Antibody Fv designs against a Nocardia DUF7683 domain-containing protein

The target was the DUF7683 domain-containing protein from Nocardia, possibly a single domain of it: MRLVVTVFDNASAGLVEEVDVTAVGHESAAELLGVPFENLVYVQPLNSEQVSEISRRTGIALTVDTDKRSYFLEGQAEFPGETWPPVDADE

The starting Fv, numbered sequentially along each chain: VH: EVQLQQSGTVLARPGASVKMSCEASGYTLTYHYMHWLKKRPGQGLEWIGTIVAYDGFISYNQRFKGKAKLTAVTSTSTAYMELSSLTNEDSAVYYCTRGGKGGALPFLFGYWGQGTTLTVSS VL: DIQMTQTTSSLSASLGDRVTISCRASQDVLFFLTWYQQKPDGTVKLLIYYVTKSLSGVPSRFSGSGSGTDYSLTISNLEQEDVANYFCQQFLSPPPTFGGGTKLEIK

All structures and outcomes here were predicted by a model, not measured.

With the starting design as the baseline, A to G at heavy-chain position 104, in CDR-H3, raised predicted affinity. The alanine had rested against target Q76, whereas the glycine made a backbone-to-backbone hydrogen bond with target A77. The pose also shifted, bringing heavy-chain Y33 onto target V41 and heavy-chain S59 into a hydrogen bond with target Y42, while contacts around target F79 and P80 were rearranged or lost. The gain may have come from this reseating as much as from the new backbone bond. This mutant became the parent.

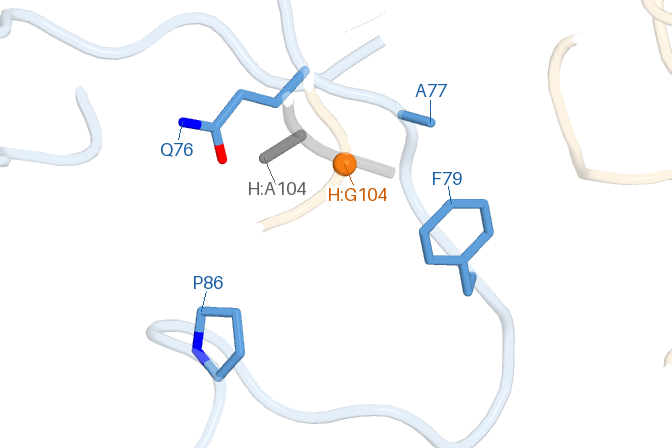
Heavy-chain A to G at position 104, with the old side chain gray, the new one orange, and target Q76, A77, F79 and P86 blue. Only one of the repeated predictions is pictured each time, with dashes for its possible hydrogen bonds; a bond that most other predictions lack is treated as absent in the text.

F to Y at light-chain position 32, with Y to I at light-chain position 50, was a probable severe impairment. In the parent, F32 in CDR-L1 lay against target F8, V43, F72 and E74, and Y50 in CDR-L2 covered target F8 and L15 and hydrogen-bonded to E74. The mutant could not be placed reliably on the target, so neither mutation could be singled out.

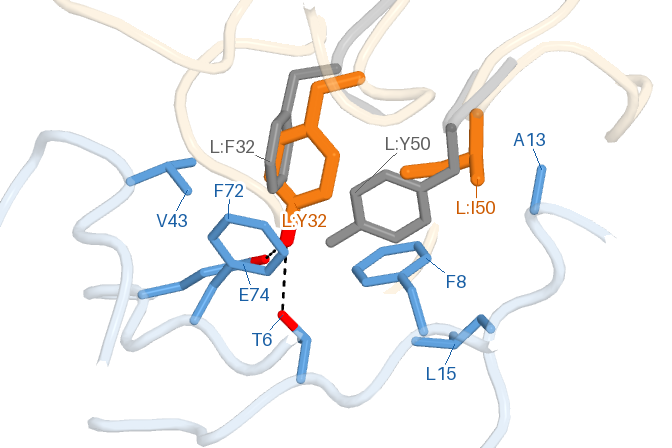
Light-chain F to Y at position 32 and Y to I at position 50, near target F8, L15, V43, F72 and E74.

Following F to R at light-chain position 91, in CDR-L3, the complex was predicted to be more stable. The phenylalanine had touched target V43, while the arginine formed a salt bridge with target E74. Pairing that carboxylate with a positive charge was apparently worth more than the hydrophobic contact. Heavy-chain Y31 also regained target F79, and heavy-chain L105 met target Q76. R91 was carried forward.

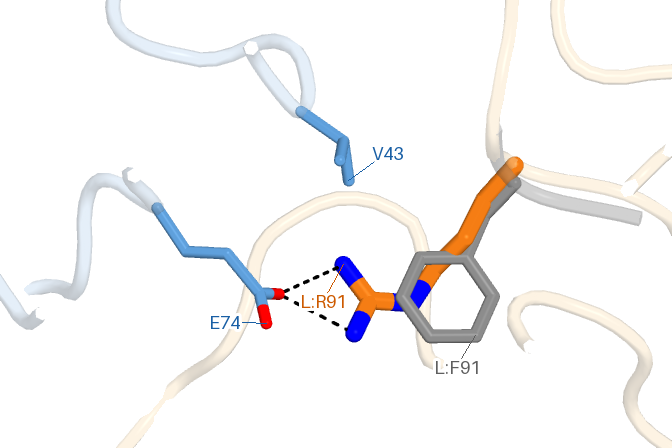
Light-chain F to R at position 91, with target V43 and E74.

Relative to this parent, P to G at heavy-chain position 106, with Y to N at light-chain position 50, sharply lowered predicted affinity. The CDR-H3 proline had sat on target V41, and the glycine held no lasting contact. The asparagine only grazed target F8, giving up the tyrosine's contacts with L15 and E74. The pose moved, and heavy-chain G104 lost its bond to target A77. A looser loop and the missing ring could each have contributed.

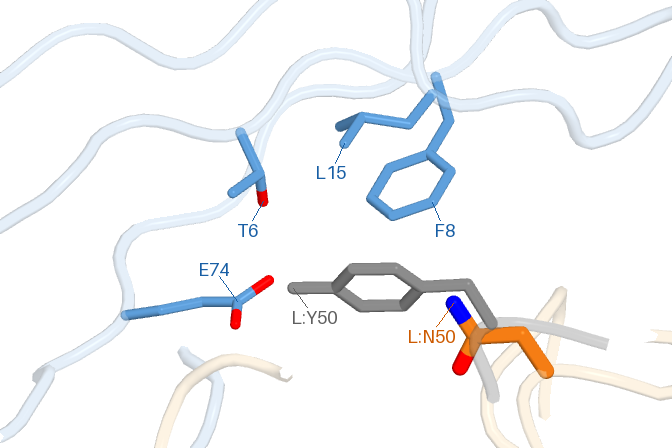
Light-chain Y to N at position 50, with target F8, L15 and E74.

F to L at light-chain position 32 was a probable large setback. Leucine kept target V43 but lost F8, F72 and E74. Light-chain V51 and T52 picked up target A13, while the heavy chain lost contacts with target V41 and Y42. Hydrophobicity alone seemed insufficient here, where a broad ring could span the target's phenylalanines.

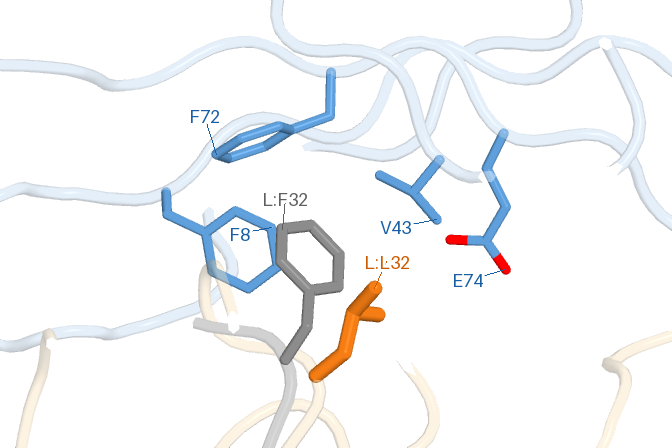
Light-chain F to L at position 32, with target F8, V43, F72 and E74.

After V to Y at heavy-chain position 52, in CDR-H2, the modelled complex was more stable. The valine had no consistent contact in the parent. The longer tyrosine reached target A77 and hydrogen-bonded to the backbone of E78, although these contacts were not necessarily the cause of the gain. Y52 joined the parent.

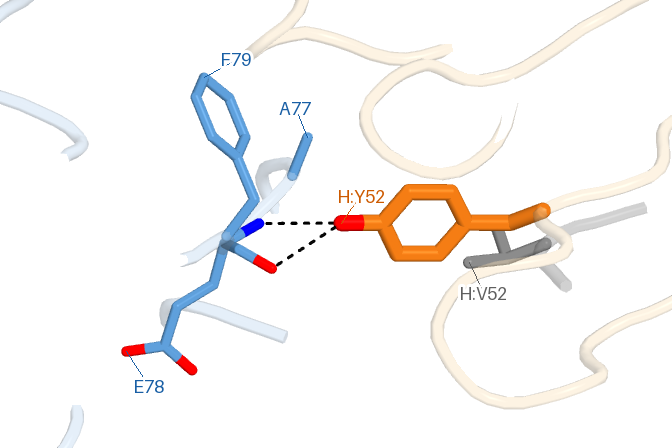
Heavy-chain V to Y at position 52, with target A77, E78 and F79.

Against the updated parent, F to L at light-chain position 31, in CDR-L1, greatly lowered predicted affinity. The phenylalanine had lain across target F8, A13, S70 and F72, and leucine retained only A13. As at the neighboring position, the likely cost was the loss of ring-to-ring contact with target F8 and F72.

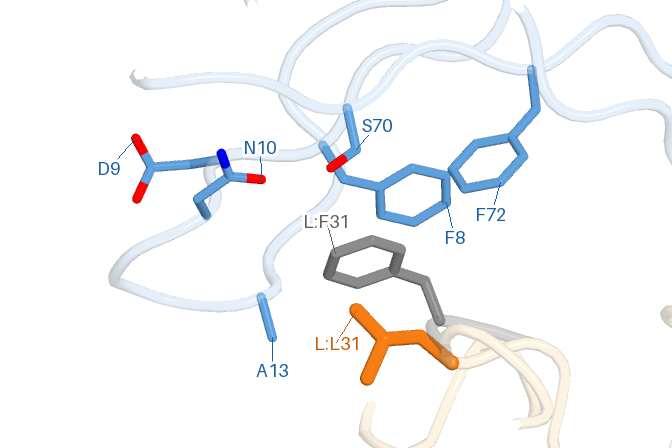
Light-chain F to L at position 31, with target F8, A13, S70 and F72.

R to G at light-chain position 91 was a probable major impairment. The salt bridge with target E74 disappeared, and glycine merely brushed target V43. With neither the arginine's charge nor the original phenylalanine's bulk, the position probably left the carboxylate short of a partner and the interface underfilled.

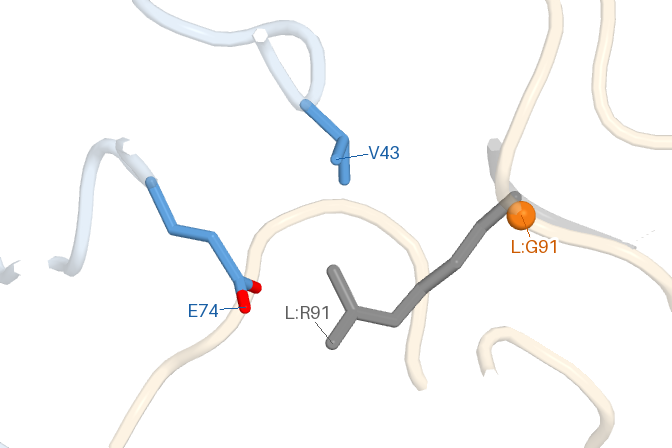
Light-chain R to G at position 91, with target V43 and E74.

Following Y to R at light-chain position 50, the predicted complex was far less stable. Arginine stayed against target F8 but lost L15 and the hydrogen bond to E74, and it formed no salt bridge in exchange. Light-chain F31 also came away from target F8, S70 and F72, and new heavy-chain contacts with target M1, Y42 and Q76 did not compensate. Tyrosine probably suited this site by offering both a flat hydrophobic face and a hydroxyl.

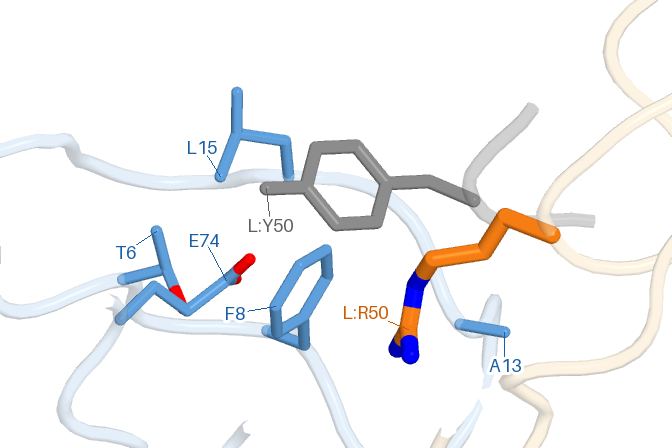
Light-chain Y to R at position 50, with target F8, L15 and E74.

With the parent as the baseline, Y to I at heavy-chain position 52 left predicted affinity about level. Isoleucine lost both target A77 and the bond to the E78 backbone, and had no persistent contact of its own. The contacts therefore did not explain why tyrosine had outperformed valine. The parent kept Y52.

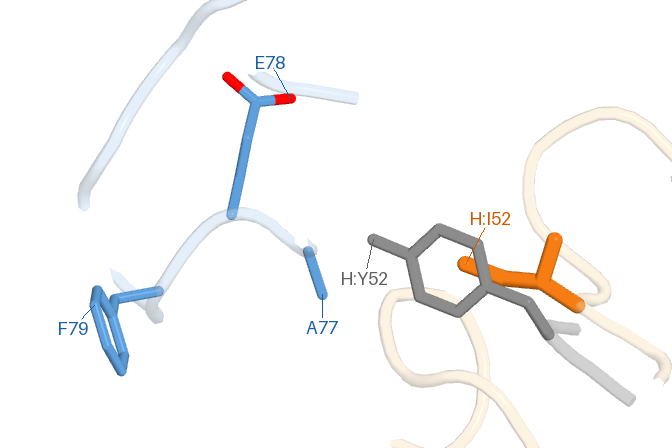
Heavy-chain Y to I at position 52, with target A77, E78 and F79.

G to S at heavy-chain position 104 was a probable wash. Serine preserved the backbone hydrogen bond with target A77 and added contact with Q76. Glycine itself was evidently not required for that bond, and the extra contact brought no clear benefit. G104 stayed.

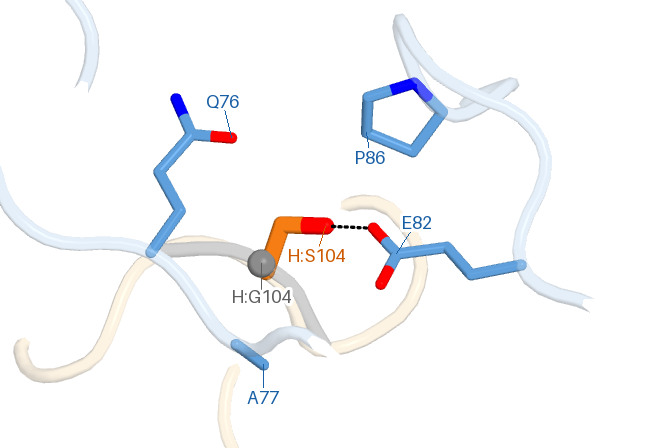
Heavy-chain G to S at position 104, with target Q76, A77, E82 and P86.

After H to L at heavy-chain position 32, in CDR-H1, the complex was computed to be about equally stable. The histidine had only skimmed target F79, and the leucine made no regular contact, so there was presumably little to lose. The parent was unchanged.

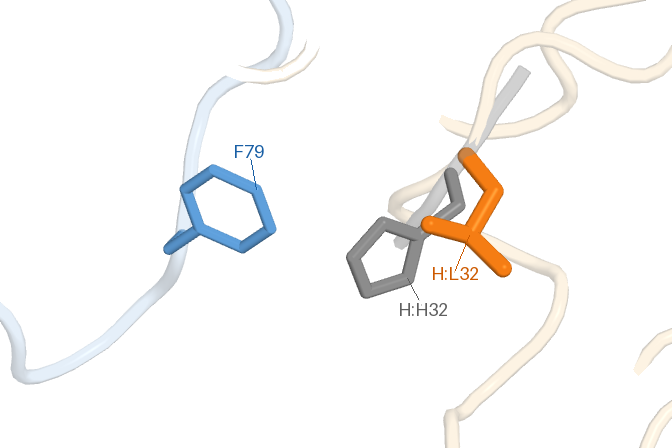
Heavy-chain H to L at position 32, with target F79.

Compared with the parent, Y to F at heavy-chain position 31, with F to D at light-chain position 31, steeply lowered predicted affinity. The CDR-H1 tyrosine had rested on target F79 and P80, and the light-chain phenylalanine on the patch around target F8 and F72. No dependable binding pose emerged. Aspartate was the likelier culprit, since it brought a negative charge to a largely hydrophobic site on an acidic target, but the mutations were not separated.

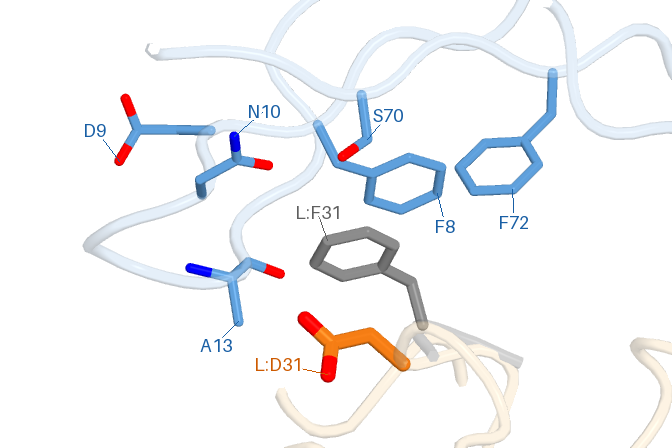
Light-chain F to D at position 31, laid onto the parent's pose, with target F8, A13, S70 and F72.

F to L at heavy-chain position 107, with F to V at light-chain position 31, was a probable impairment. In CDR-H3, the leucine kept the phenylalanine's contact with target Y42. The valine held target F8 and A13 but lost S70 and F72, while light-chain F32 lost target F8 and light-chain L92 lost target V43. This suggested another weakening of the aromatic cluster, though the heavy-chain mutation's share was unknown.

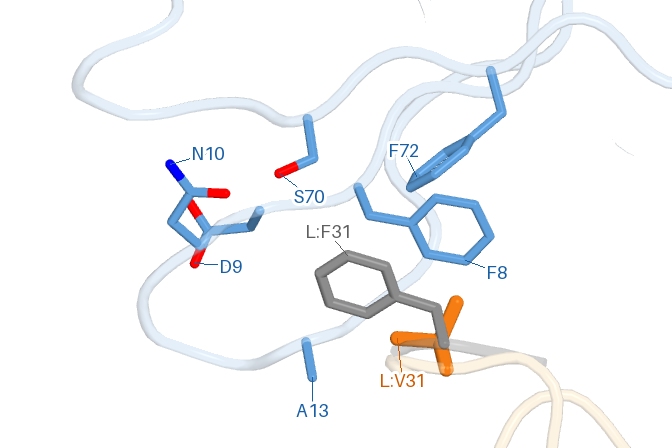
Light-chain F to V at position 31, with target F8, A13, S70 and F72.

Following G to L at heavy-chain position 104, predicted stability was essentially unchanged. Leucine kept the backbone bond with target A77 and settled against A77 and F79. The site thus had room for bulk, and the backbone bond, shared by glycine, serine and leucine but not alanine, seemed to matter more than size. G104 was retained.

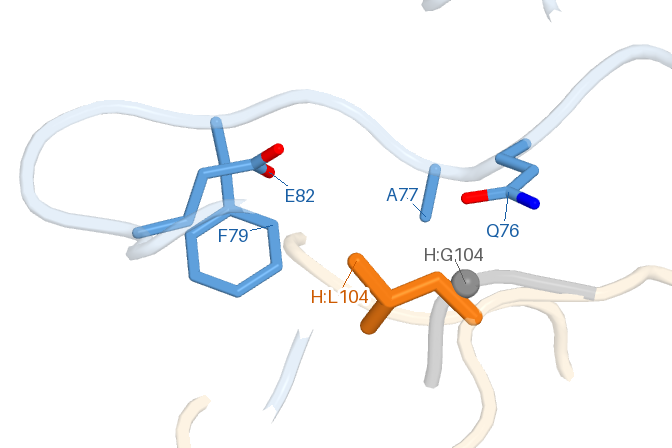
Heavy-chain G to L at position 104, with target Q76, A77, F79 and E82.

Taking the parent as the baseline, Y to V at heavy-chain position 31, with H to I at heavy-chain position 32, lowered predicted affinity. Valine gave up the tyrosine's contacts with target F79 and P80, while isoleucine met target A77 and F79 more fully than histidine had. Losing a ring from the phenylalanine and proline surface was a plausible cause, but neither mutation was tested alone. The pair was dropped.

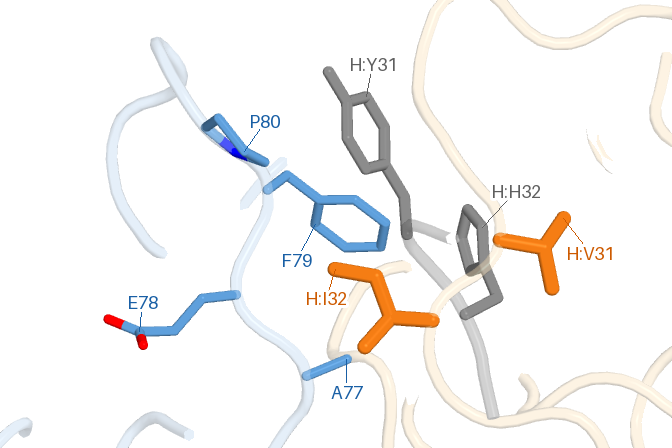
Heavy-chain Y to V at position 31 and H to I at position 32, with target A77, F79 and P80.

K to R at heavy-chain position 101, with G to N at heavy-chain position 104, both in CDR-H3, was a probable improvement. The lysine had made only glancing contact with target D90. The arginine formed a salt bridge with target E18, lay against P86 and made a backbone hydrogen bond to E91. The asparagine preserved the backbone bond with target A77 and pressed against A77 and P86, and heavy-chain Y111 gained target E91. Arginine's broad, charged head suited this acidic region, but the credit belonged to the pair, and both were kept.

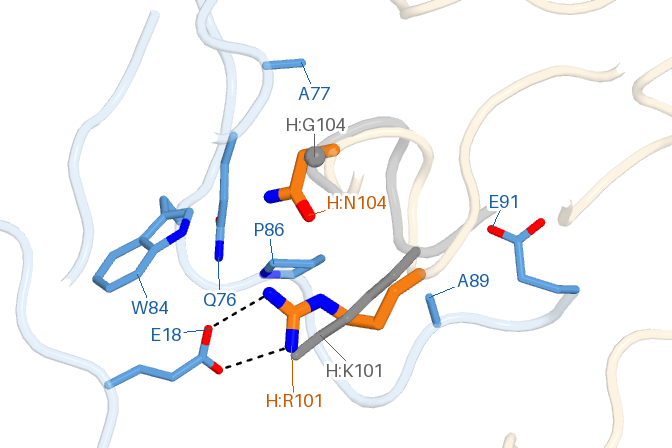
Heavy-chain K to R at position 101 and G to N at position 104, with target E18, A77, P86 and E91.

That mutant was the best design overall. It differed from the start by heavy-chain Y52, R101 and N104 and light-chain R91, and was predicted to bind far better, with a confidently modelled interface.

Its sequence was: VH: EVQLQQSGTVLARPGASVKMSCEASGYTLTYHYMHWLKKRPGQGLEWIGTIYAYDGFISYNQRFKGKAKLTAVTSTSTAYMELSSLTNEDSAVYYCTRGGRGGNLPFLFGYWGQGTTLTVSS VL: DIQMTQTTSSLSASLGDRVTISCRASQDVLFFLTWYQQKPDGTVKLLIYYVTKSLSGVPSRFSGSGSGTDYSLTISNLEQEDVANYFCQQRLSPPPTFGGGTKLEIK

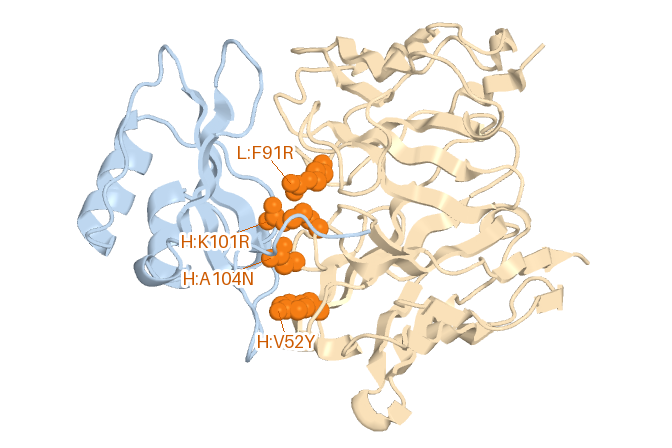
The whole final complex, with the target pale blue, the binder pale orange, and side chains differing from the start as orange spheres.

Above all, the predictions favored light-chain aromatics over target F8, L15, V43 and F72: phenylalanine at positions 31 and 32, and at 50 a tyrosine whose hydroxyl reached target E74. Every mutant that altered one of these fared worse, so aliphatic, small polar and charged replacements were the ones to avoid. Target E74 was also best served by arginine at light-chain position 91, where glycine was strongly disfavored.

On the heavy chain, the predictions favored a backbone hydrogen bond from position 104 to target A77, with varied side chains tolerated. On evidence from paired mutations only, they also favored arginine at 101 toward target E18, a ring at 31 over target F79 and P80, and proline at 106 against target V41. Position 52 accepted tyrosine or isoleucine, and position 32 histidine or leucine. Extra contacts alone did not reliably improve predicted binding, and never made up for disturbing the light-chain rings.